Interviewer: An arginine stands out on this helical site, with a lysine one turn away and leucines nearby. The target is a bacterial HEAT repeat domain-containing protein, and the binder is an antibody Fv.

Target: MNPELKNLIDSFDSLDPKGQIRLLRALEELDAIEAYDQVRHWFLKTKDEKVKDEALKTLKSFDRKLQKVERQEARYSAKIARPIDNIDPFKSPYGSGRMQ

Starting Fv: VH: EVQLVESGPALVKPTQTLTLTCSFSGFSLSTDGIFVSWIRQPPGKALEWLALIGLIDGADYITYSSSLKTRLTISKDTSKSQVVLTMTNMDPVDTATYYCARTRESPNYQDDAIDLWGRGTLVTVSS VL: QPVLTQPPSASGTPGQRVTISCSGSSSIILVNSVSWYQQVPGTAPKLLIYGNNKRPSGVPDRFSGSKSATSASLAISGLQSEDEADYYCAAQDNGNPYAWVFGGGTKLTVL

In silico complex, binder last:
Amino acid sequence: MNPELKNLIDSFDSLDPKGQIRLLRALEELDAIEAYDQVRHWFLKTKDEKVKDEALKTLKSFDRKLQKVERQEARYSAKIARPIDNIDPFKSPYGSGRMQ
Amino acid sequence: EVQLVESGPALVKPTQTLTLTCSFSGFSLSTDGIFVSWIRQPPGKALEWLALIGLIDGADYITYSSSLKTRLTISKDTSKSQVVLTMTNMDPVDTATYYCARTRESPNYQDDAIDLWGRGTLVTVSS
Amino acid sequence: QPVLTQPPSASGTPGQRVTISCSGSSSIILVNSVSWYQQVPGTAPKLLIYGNNKRPSGVPDRFSGSKSATSASLAISGLQSEDEADYYCAAQDNGNPYAWVFGGGTKLTVL
Repeated sequence: MNPELKNLIDSFDSLDPKGQIRLLRALEELDAIEAYDQVRHWFLKTKDEKVKDEALKTLKSFDRKLQKVERQEARYSAKIARPIDNIDPFKSPYGSGRMQ
Repeated sequence: EVQLVESGPALVKPTQTLTLTCSFSGFSLSTDGIFVSWIRQPPGKALEWLALIGLIDGADYITYSSSLKTRLTISKDTSKSQVVLTMTNMDPVDTATYYCARTRESPNYQDDAIDLWGRGTLVTVSS
Repeated sequence: QPVLTQPPSASGTPGQRVTISCSGSSSIILVNSVSWYQQVPGTAPKLLIYGNNKRPSGVPDRFSGSKSATSASLAISGLQSEDEADYYCAAQDNGNPYAWVFGGGTKLTVL
């Protein structure tokens, strides 16, 4: 993680709500997914409604990015494993749900 | 017509307290997201923000430059459309043009600006 | 104390494009929007650009702004003699989001 970004994240609890919202928007614009757990913690702890709404928007943005990456990895894995993973859906529980 | 006008003494002796008044019209400090700031500019030098006053969520809000906080007091009289700044223990380095200005806060906090400036008043601090 | 750094001077001839830079730490420029102020000698500053790149009503479209993570830029295209002025960038402080920080100013000369 960028050291300056880490310092900004560490300052969150000392900021007033306006500064907290500005930091959350900067994390979203940077796609700073490595801050996911920290943003989730802030979402759960904050008592300010606008900060809570902004943190939720940030988490949703991170979730969309993670789902896109997971779909790309799944397509690649399915592509290279397709000849190997001819799995009978009635006999192999670990393969059948993943291919569908 | 929206405007701000600064008034106060042109000359102050070292150690004295400066009192400046900002008289404004065409807007109200009872509106959320509208603030009055004081900014100064020493001759030939950069702008320096000093203090801000207005409302946040219907309550009075005041903040000061961290480096000058112990010397500054800002207050308002909303019914007179006036803001007053006092600055204690004046020194020759405090010689500057002093501006009052309107600061607008945008709802998304991304478009805040100092959108209207007074003409300024020169304060000279000389023994 | 947060600092915004501008070149002390810039120059151009009528019709040219000139840019003025404003640099600062990520804690100021990355998190906060930048605004620009024009000060014609002997007058008060006036708002030129806000929200990094937005023009208030009455400001010609030959003035434009942009921002990256650690710097902002004011561009003036089609330079005119009336553009000779001092230009200041400003941003709010992340630690106190109602406090303002100004750059040192850039004196633009139109040759």

How should I read what follows?

Designer: Structures and binding effects are all a model's predictions, presumably reasonable but never measured. H: and L: mark the heavy and light chains, each numbered sequentially, and unprefixed residues are the target's. That arginine is Arg22, and the lysine is Lys18. Each mutant is made from the current lead and compared with it.

Interviewer: After L:Tyr98Ser, does the binder hold the target more or less tightly?

Designer: Less tightly, the prediction says. The tyrosine in CDR-L3 lies against Lys18, and with serine the model finds no dependable placement. Serine is probably too small to replace the ring.

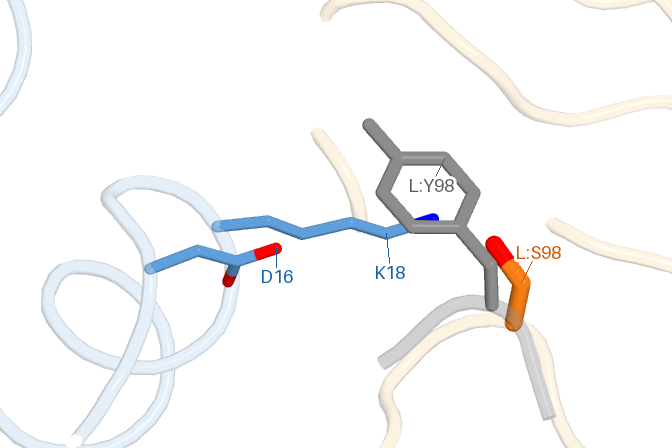
L:Tyr98Ser near Asp16 and Lys18, with the old side chain gray, the new one orange and target residues blue. Dashes in these pictures mark polar contacts in a single prediction; the text goes by what most predictions agree on, which may be fewer bonds.

Interviewer: Sort H:Tyr109Ala: stronger binder, weaker binder or no change?

Designer: A much weaker predicted binder. This CDR-H3 tyrosine rests on Lys18 and Ile21 and makes a backbone hydrogen bond with Arg22. Alanine removes that broad surface, which may be why the complex becomes uncertain.

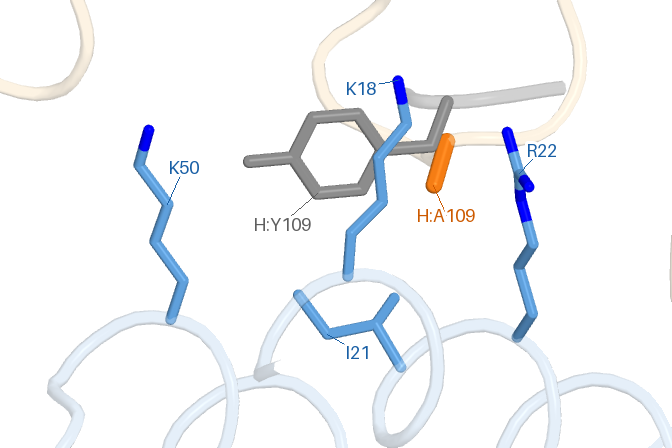
H:Tyr109Ala with Lys18, Ile21, Arg22 and Lys50.

Interviewer: Is H:Pro107Val neutral for binding?

Designer: Yes, about neutral in the prediction. Neither residue touches the target consistently. H:Glu105 loses its nonpolar contact with Lys18, and L:Val31 with Leu8, at no evident cost. The starting design remains the current lead.

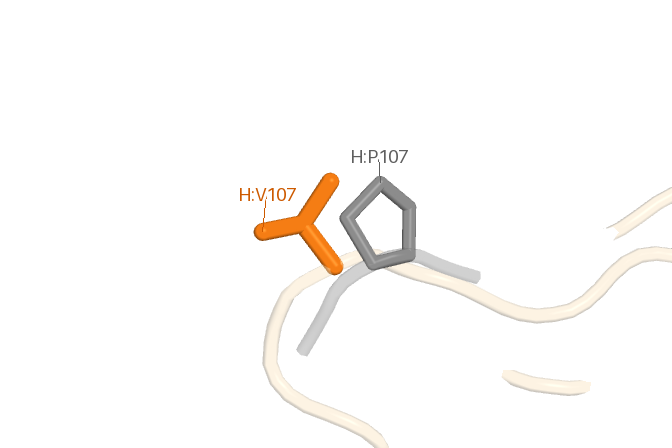
H:Pro107Val, with no target residue close enough to draw.

Interviewer: Does L:Asn94Ser tighten or loosen binding?

Designer: It is predicted to tighten it, and becomes the current lead. Asparagine leans on Leu15, whereas serine meets Leu8, which L:Val31 releases. L:Pro97 gains Gly19, and L:Ser26 hydrogen-bonds to Asn2. The smaller side chain may let CDR-L3 settle better.

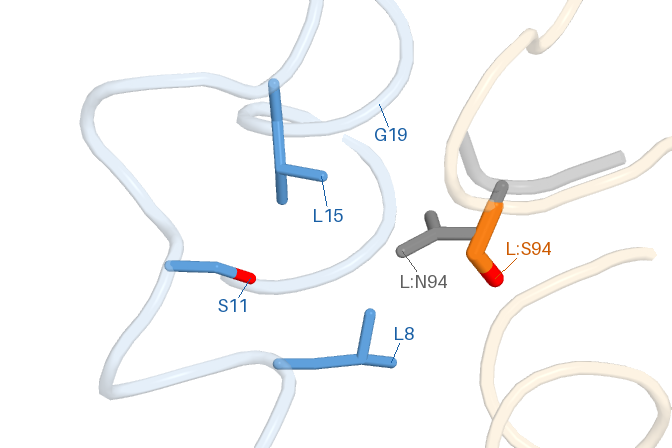
L:Asn94Ser with Leu8, Ser11, Leu15 and Gly19.

Interviewer: Where does L:Ser94Lys + L:Gly95Glu fall: stronger, weaker or unchanged?

Designer: Weaker, as modelled. Lysine keeps Leu8 and hydrogen-bonds to Ser11, while glutamate only grazes Ser14 and Leu15. Among other shifts, H:Asn108 loses its backbone hydrogen bond with Arg25. Charges may sit poorly beside these leucines, but I can't separate the edits.

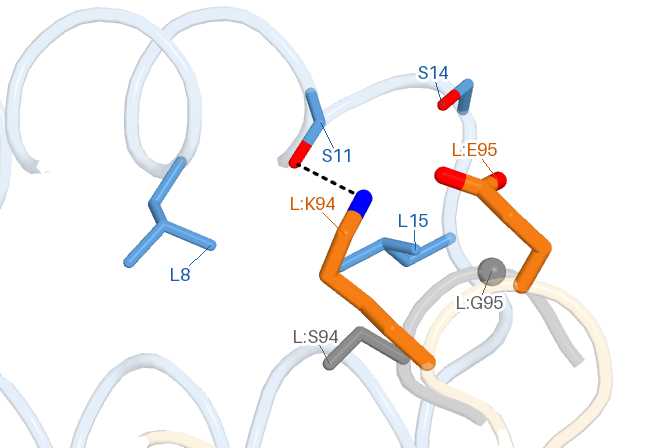
L:Ser94Lys + L:Gly95Glu with Leu8, Ser11, Ser14 and Leu15.

Interviewer: Is L:Ser27Met a neutral change?

Designer: Yes, predicted binding is about the same. In CDR-L1, methionine keeps serine's contact with Leu8 and adds Ser11. However, L:Ser94 leaves Leu8 and L:Ser26 loses Asn2, so gains and losses may cancel. Serine stays.

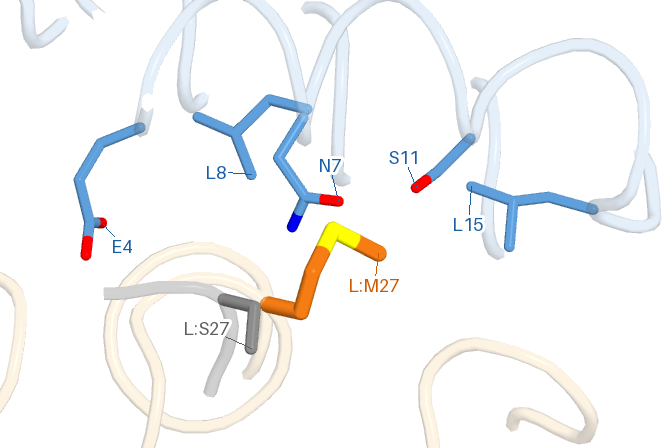
L:Ser27Met with Glu4, Asn7, Leu8, Ser11 and Leu15.

Interviewer: After L:Pro97Gln, is the grip firmer or looser?

Designer: Looser, by the prediction. Proline fits against Asp16, Lys18 and Gly19. Glutamine gives up Asp16 but hydrogen-bonds to Arg22 and, through backbone, with Lys18, while L:Ser94 loses Leu8. Proline's rigidity may matter more to this loop than added hydrogen bonds.

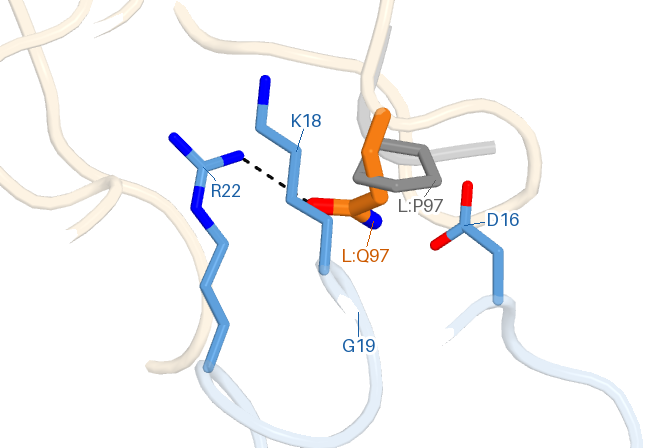
L:Pro97Gln with Asp16, Lys18, Gly19 and Arg22.

Interviewer: Which bin takes L:Gln92Arg: stronger, weaker or no change?

Designer: Much weaker, the model predicts. The CDR-L3 glutamine lies against Arg22 and hydrogen-bonds to it. The mutant has no reliable docking arrangement, plausibly because a hydrogen-bond acceptor becomes a positive charge facing another.

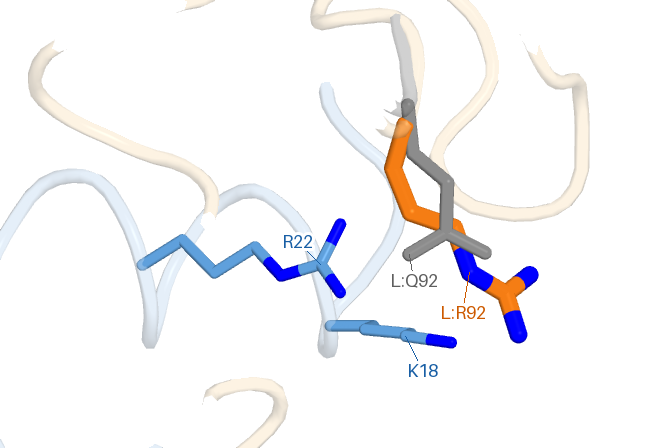
L:Gln92Arg laid onto the earlier design's pose, with Lys18 and Arg22.

Interviewer: Is L:Tyr98Met neutral?

Designer: No, it's predicted to be very detrimental, and the binder's placement becomes uncertain. Methionine is sizeable and hydrophobic, so those qualities alone seem insufficient beside Lys18. A flat aromatic face may be what counts.

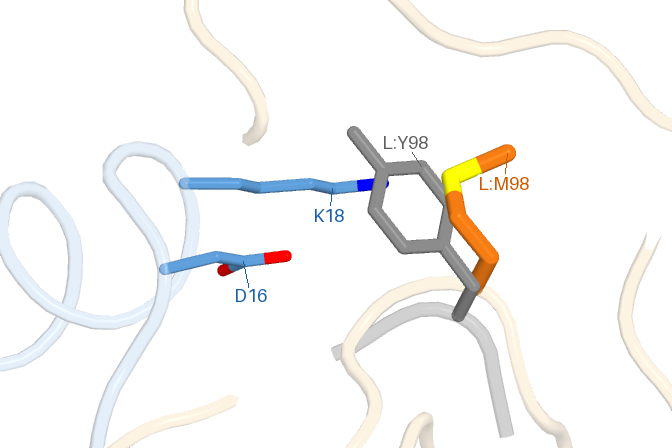
L:Tyr98Met with Asp16 and Lys18.

Interviewer: Does L:Tyr98Glu bind more or less tightly?

Designer: Far less tightly, in the prediction. Glutamate still touches Lys18 and even forms a salt bridge with it, though L:Pro97 loses Gly19. Taken with serine and methionine, this suggests that even a complementary charge can't replace the ring.

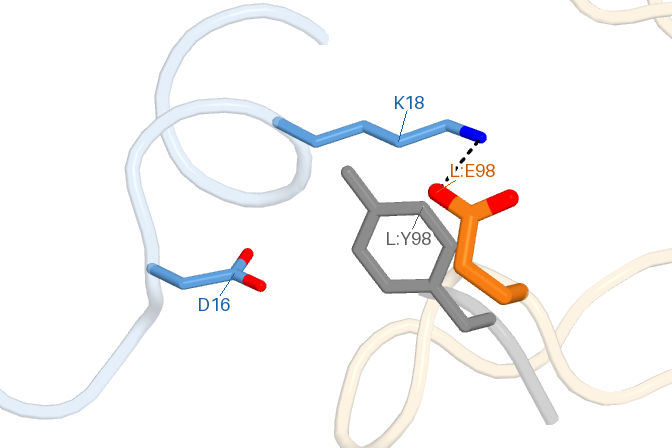
L:Tyr98Glu with Asp16 and Lys18.

Interviewer: Sort H:Glu105Asp: stronger, weaker or unchanged?

Designer: A stronger predicted binder, and now the current lead. This CDR-H3 acid keeps its salt bridge with Lys18 but loses the nonpolar contact. L:Pro97 gains a backbone hydrogen bond with Lys18, and L:Leu30 reaches Glu29. A shorter, less flexible acid may hold the lysine more favorably.

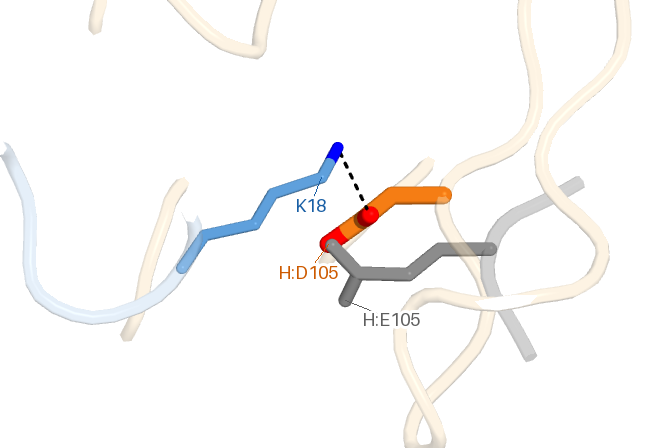
H:Glu105Asp with Lys18.

Interviewer: Is L:Ser26Gly neutral for binding?

Designer: No, the model finds it detrimental. Serine only brushes Asn2 and Leu5, and glycine only brushes Glu4, so direct contacts explain little. L:Leu30 moves from Ala26 and Glu29 to Leu5, which hints that glycine loosens CDR-L1.

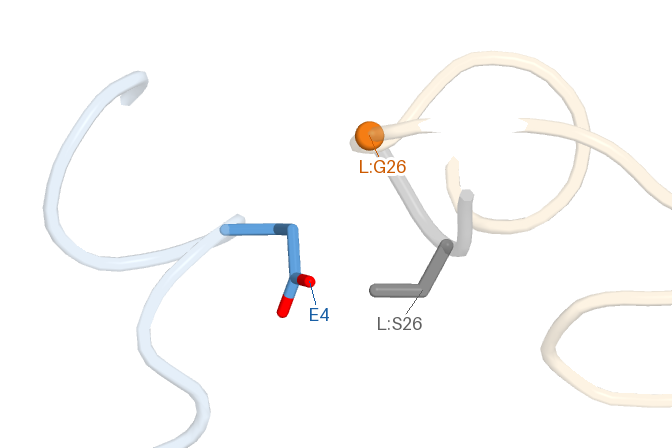
L:Ser26Gly near Glu4, with the old binder laid onto the new pose.

Interviewer: After H:Asp112Val, is binding tighter or looser?

Designer: Far looser, as predicted. This CDR-H3 aspartate forms salt bridges with both Lys18 and Arg22. Valine can make neither, which probably explains why no convincing complex emerges.

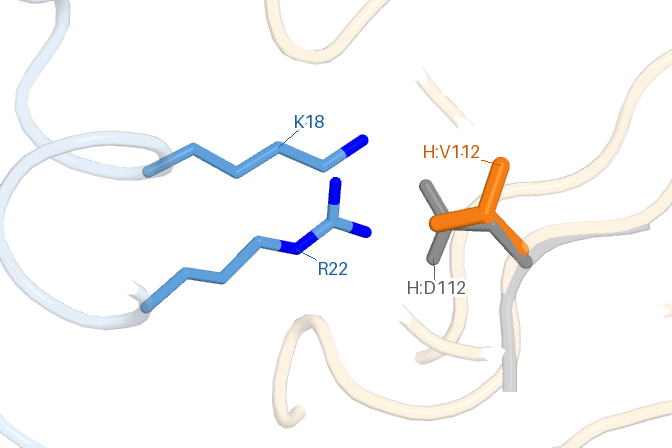
H:Asp112Val laid onto the earlier design's pose, with Lys18 and Arg22.

Interviewer: Is L:Ser27Glu stronger, weaker or the same?

Designer: Weaker, in the model. In the current lead, serine sits against Glu4, whereas glutamate rests on Leu8 instead. Since uncharged methionine is tolerated here, repulsion from Glu4 is a likelier cause than size.

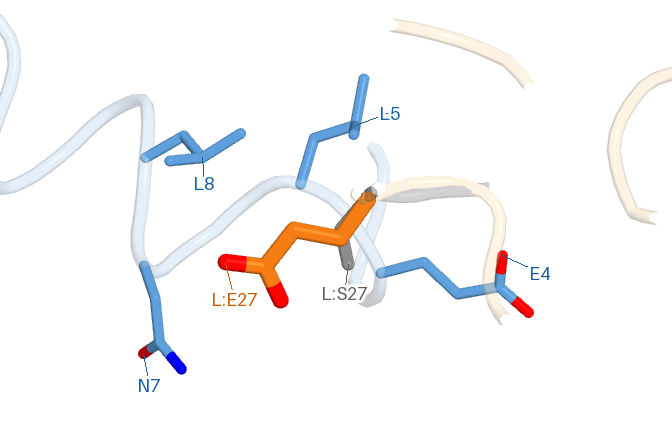
L:Ser27Glu with Glu4, Leu5, Asn7 and Leu8.

Interviewer: Is H:Tyr109Gln + L:Ser27Lys a neutral change?

Designer: No, it's predicted to be severely detrimental. The tyrosine's hold on Lys18, Ile21 and Arg22 and the serine's contact with Glu4 give way to an unresolved arrangement. The alanine mutant makes me suspect the lost ring, but neither edit is tested alone.

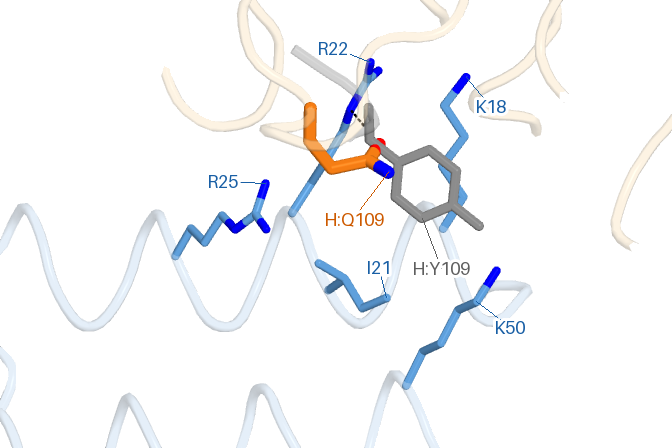
H:Tyr109Gln with Lys18, Ile21, Arg22, Arg25 and Lys50.

Interviewer: Does H:Ala113Glu + L:Gly95Phe bind more or less tightly?

Designer: More tightly, the prediction says, making it the current lead. Glycine scarcely reaches Leu15, while phenylalanine settles against Leu8 and Ser11, plausibly covering hydrophobic surface. Neither residue at H:113 contacts the target steadily, but glutamate could complement the site's positive charge from a distance. The credit belongs to the pair.

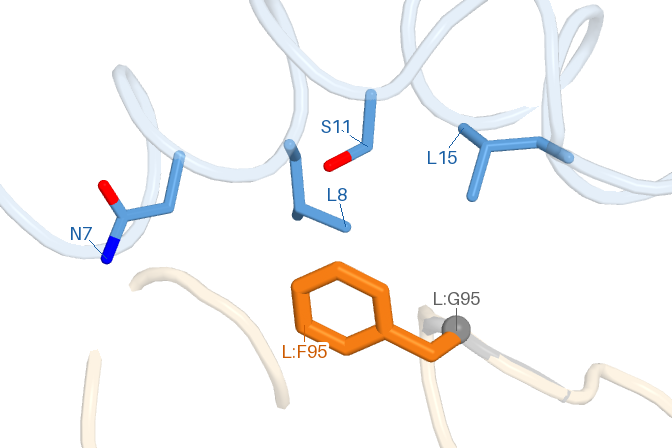
L:Gly95Phe with Asn7, Leu8, Ser11 and Leu15.

Interviewer: Which bin for H:Asn108Tyr: stronger, weaker or no change?

Designer: A much weaker predicted binder. Both residues make the backbone hydrogen bond with Arg25, so the local contact doesn't explain it. Elsewhere, H:Asp57 gains a salt bridge with Lys50, but L:Ser25 and L:Ser27 lose hydrogen bonds to Glu4, and L:Leu30 leaves Ala26. The bulky ring may shift the whole Fv.

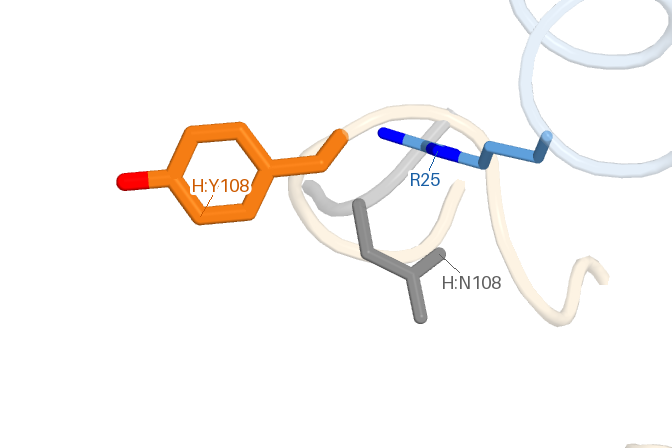
H:Asn108Tyr with Arg25.

Interviewer: Which design comes out best overall?

Designer: The one carrying H:Glu105Asp + H:Ala113Glu + L:Asn94Ser + L:Gly95Phe. It is predicted to bind far better than the starting design, and the model is confident about its interface.

Final Fv: VH: EVQLVESGPALVKPTQTLTLTCSFSGFSLSTDGIFVSWIRQPPGKALEWLALIGLIDGADYITYSSSLKTRLTISKDTSKSQVVLTMTNMDPVDTATYYCARTRDSPNYQDDEIDLWGRGTLVTVSS VL: QPVLTQPPSASGTPGQRVTISCSGSSSIILVNSVSWYQQVPGTAPKLLIYGNNKRPSGVPDRFSGSKSATSASLAISGLQSEDEADYYCAAQDSFNPYAWVFGGGTKLTVL

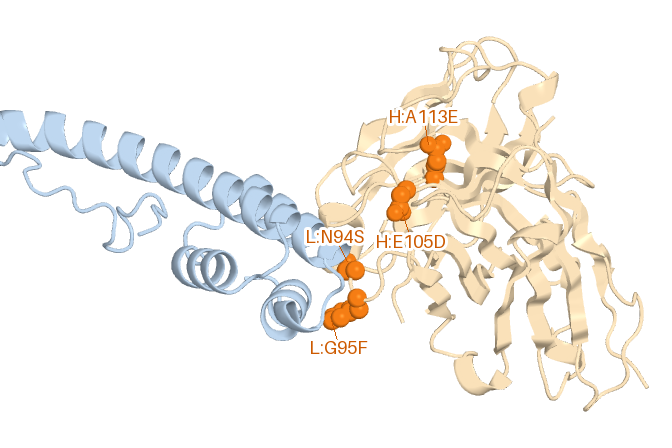
The whole final complex, with the target pale blue, the binder pale orange and side chains that differ from the start as orange spheres.

Interviewer: So what does this target want from a binder?

Designer: The predictions favor surrounding Lys18 and Arg22 with acids and aromatic rings. H:Asp112 pairs with both, and the short acid H:Asp105 pairs with Lys18. H:Tyr109 and L:Tyr98 lie against that lysine, with H:Tyr109 also reaching Ile21 and Lys50. Neutral L:Gln92 and L:Asn32 hydrogen-bond to Arg22, while H:Asn108 and H:Gln110 engage Arg25.

Around Leu8, they favor a small serine at L:94 and phenylalanine at L:95, the latter supported only together with H:Glu113. L:Pro97 fits beside Gly19, L:Leu30 covers Ala26, Glu29 and Leu30, and the CDR-L1 serines L:Ser25 and L:Ser27 hydrogen-bond to Glu4.

They disfavor replacing H:Tyr109, L:Tyr98 or H:Asp112, and putting arginine at L:92, tyrosine at H:108, glycine at L:26, an acid at L:27 or the lysine and glutamate pair at L:94 and L:95. A new hydrogen bond or salt bridge isn't expected to help if it costs a ring or proline that already fits.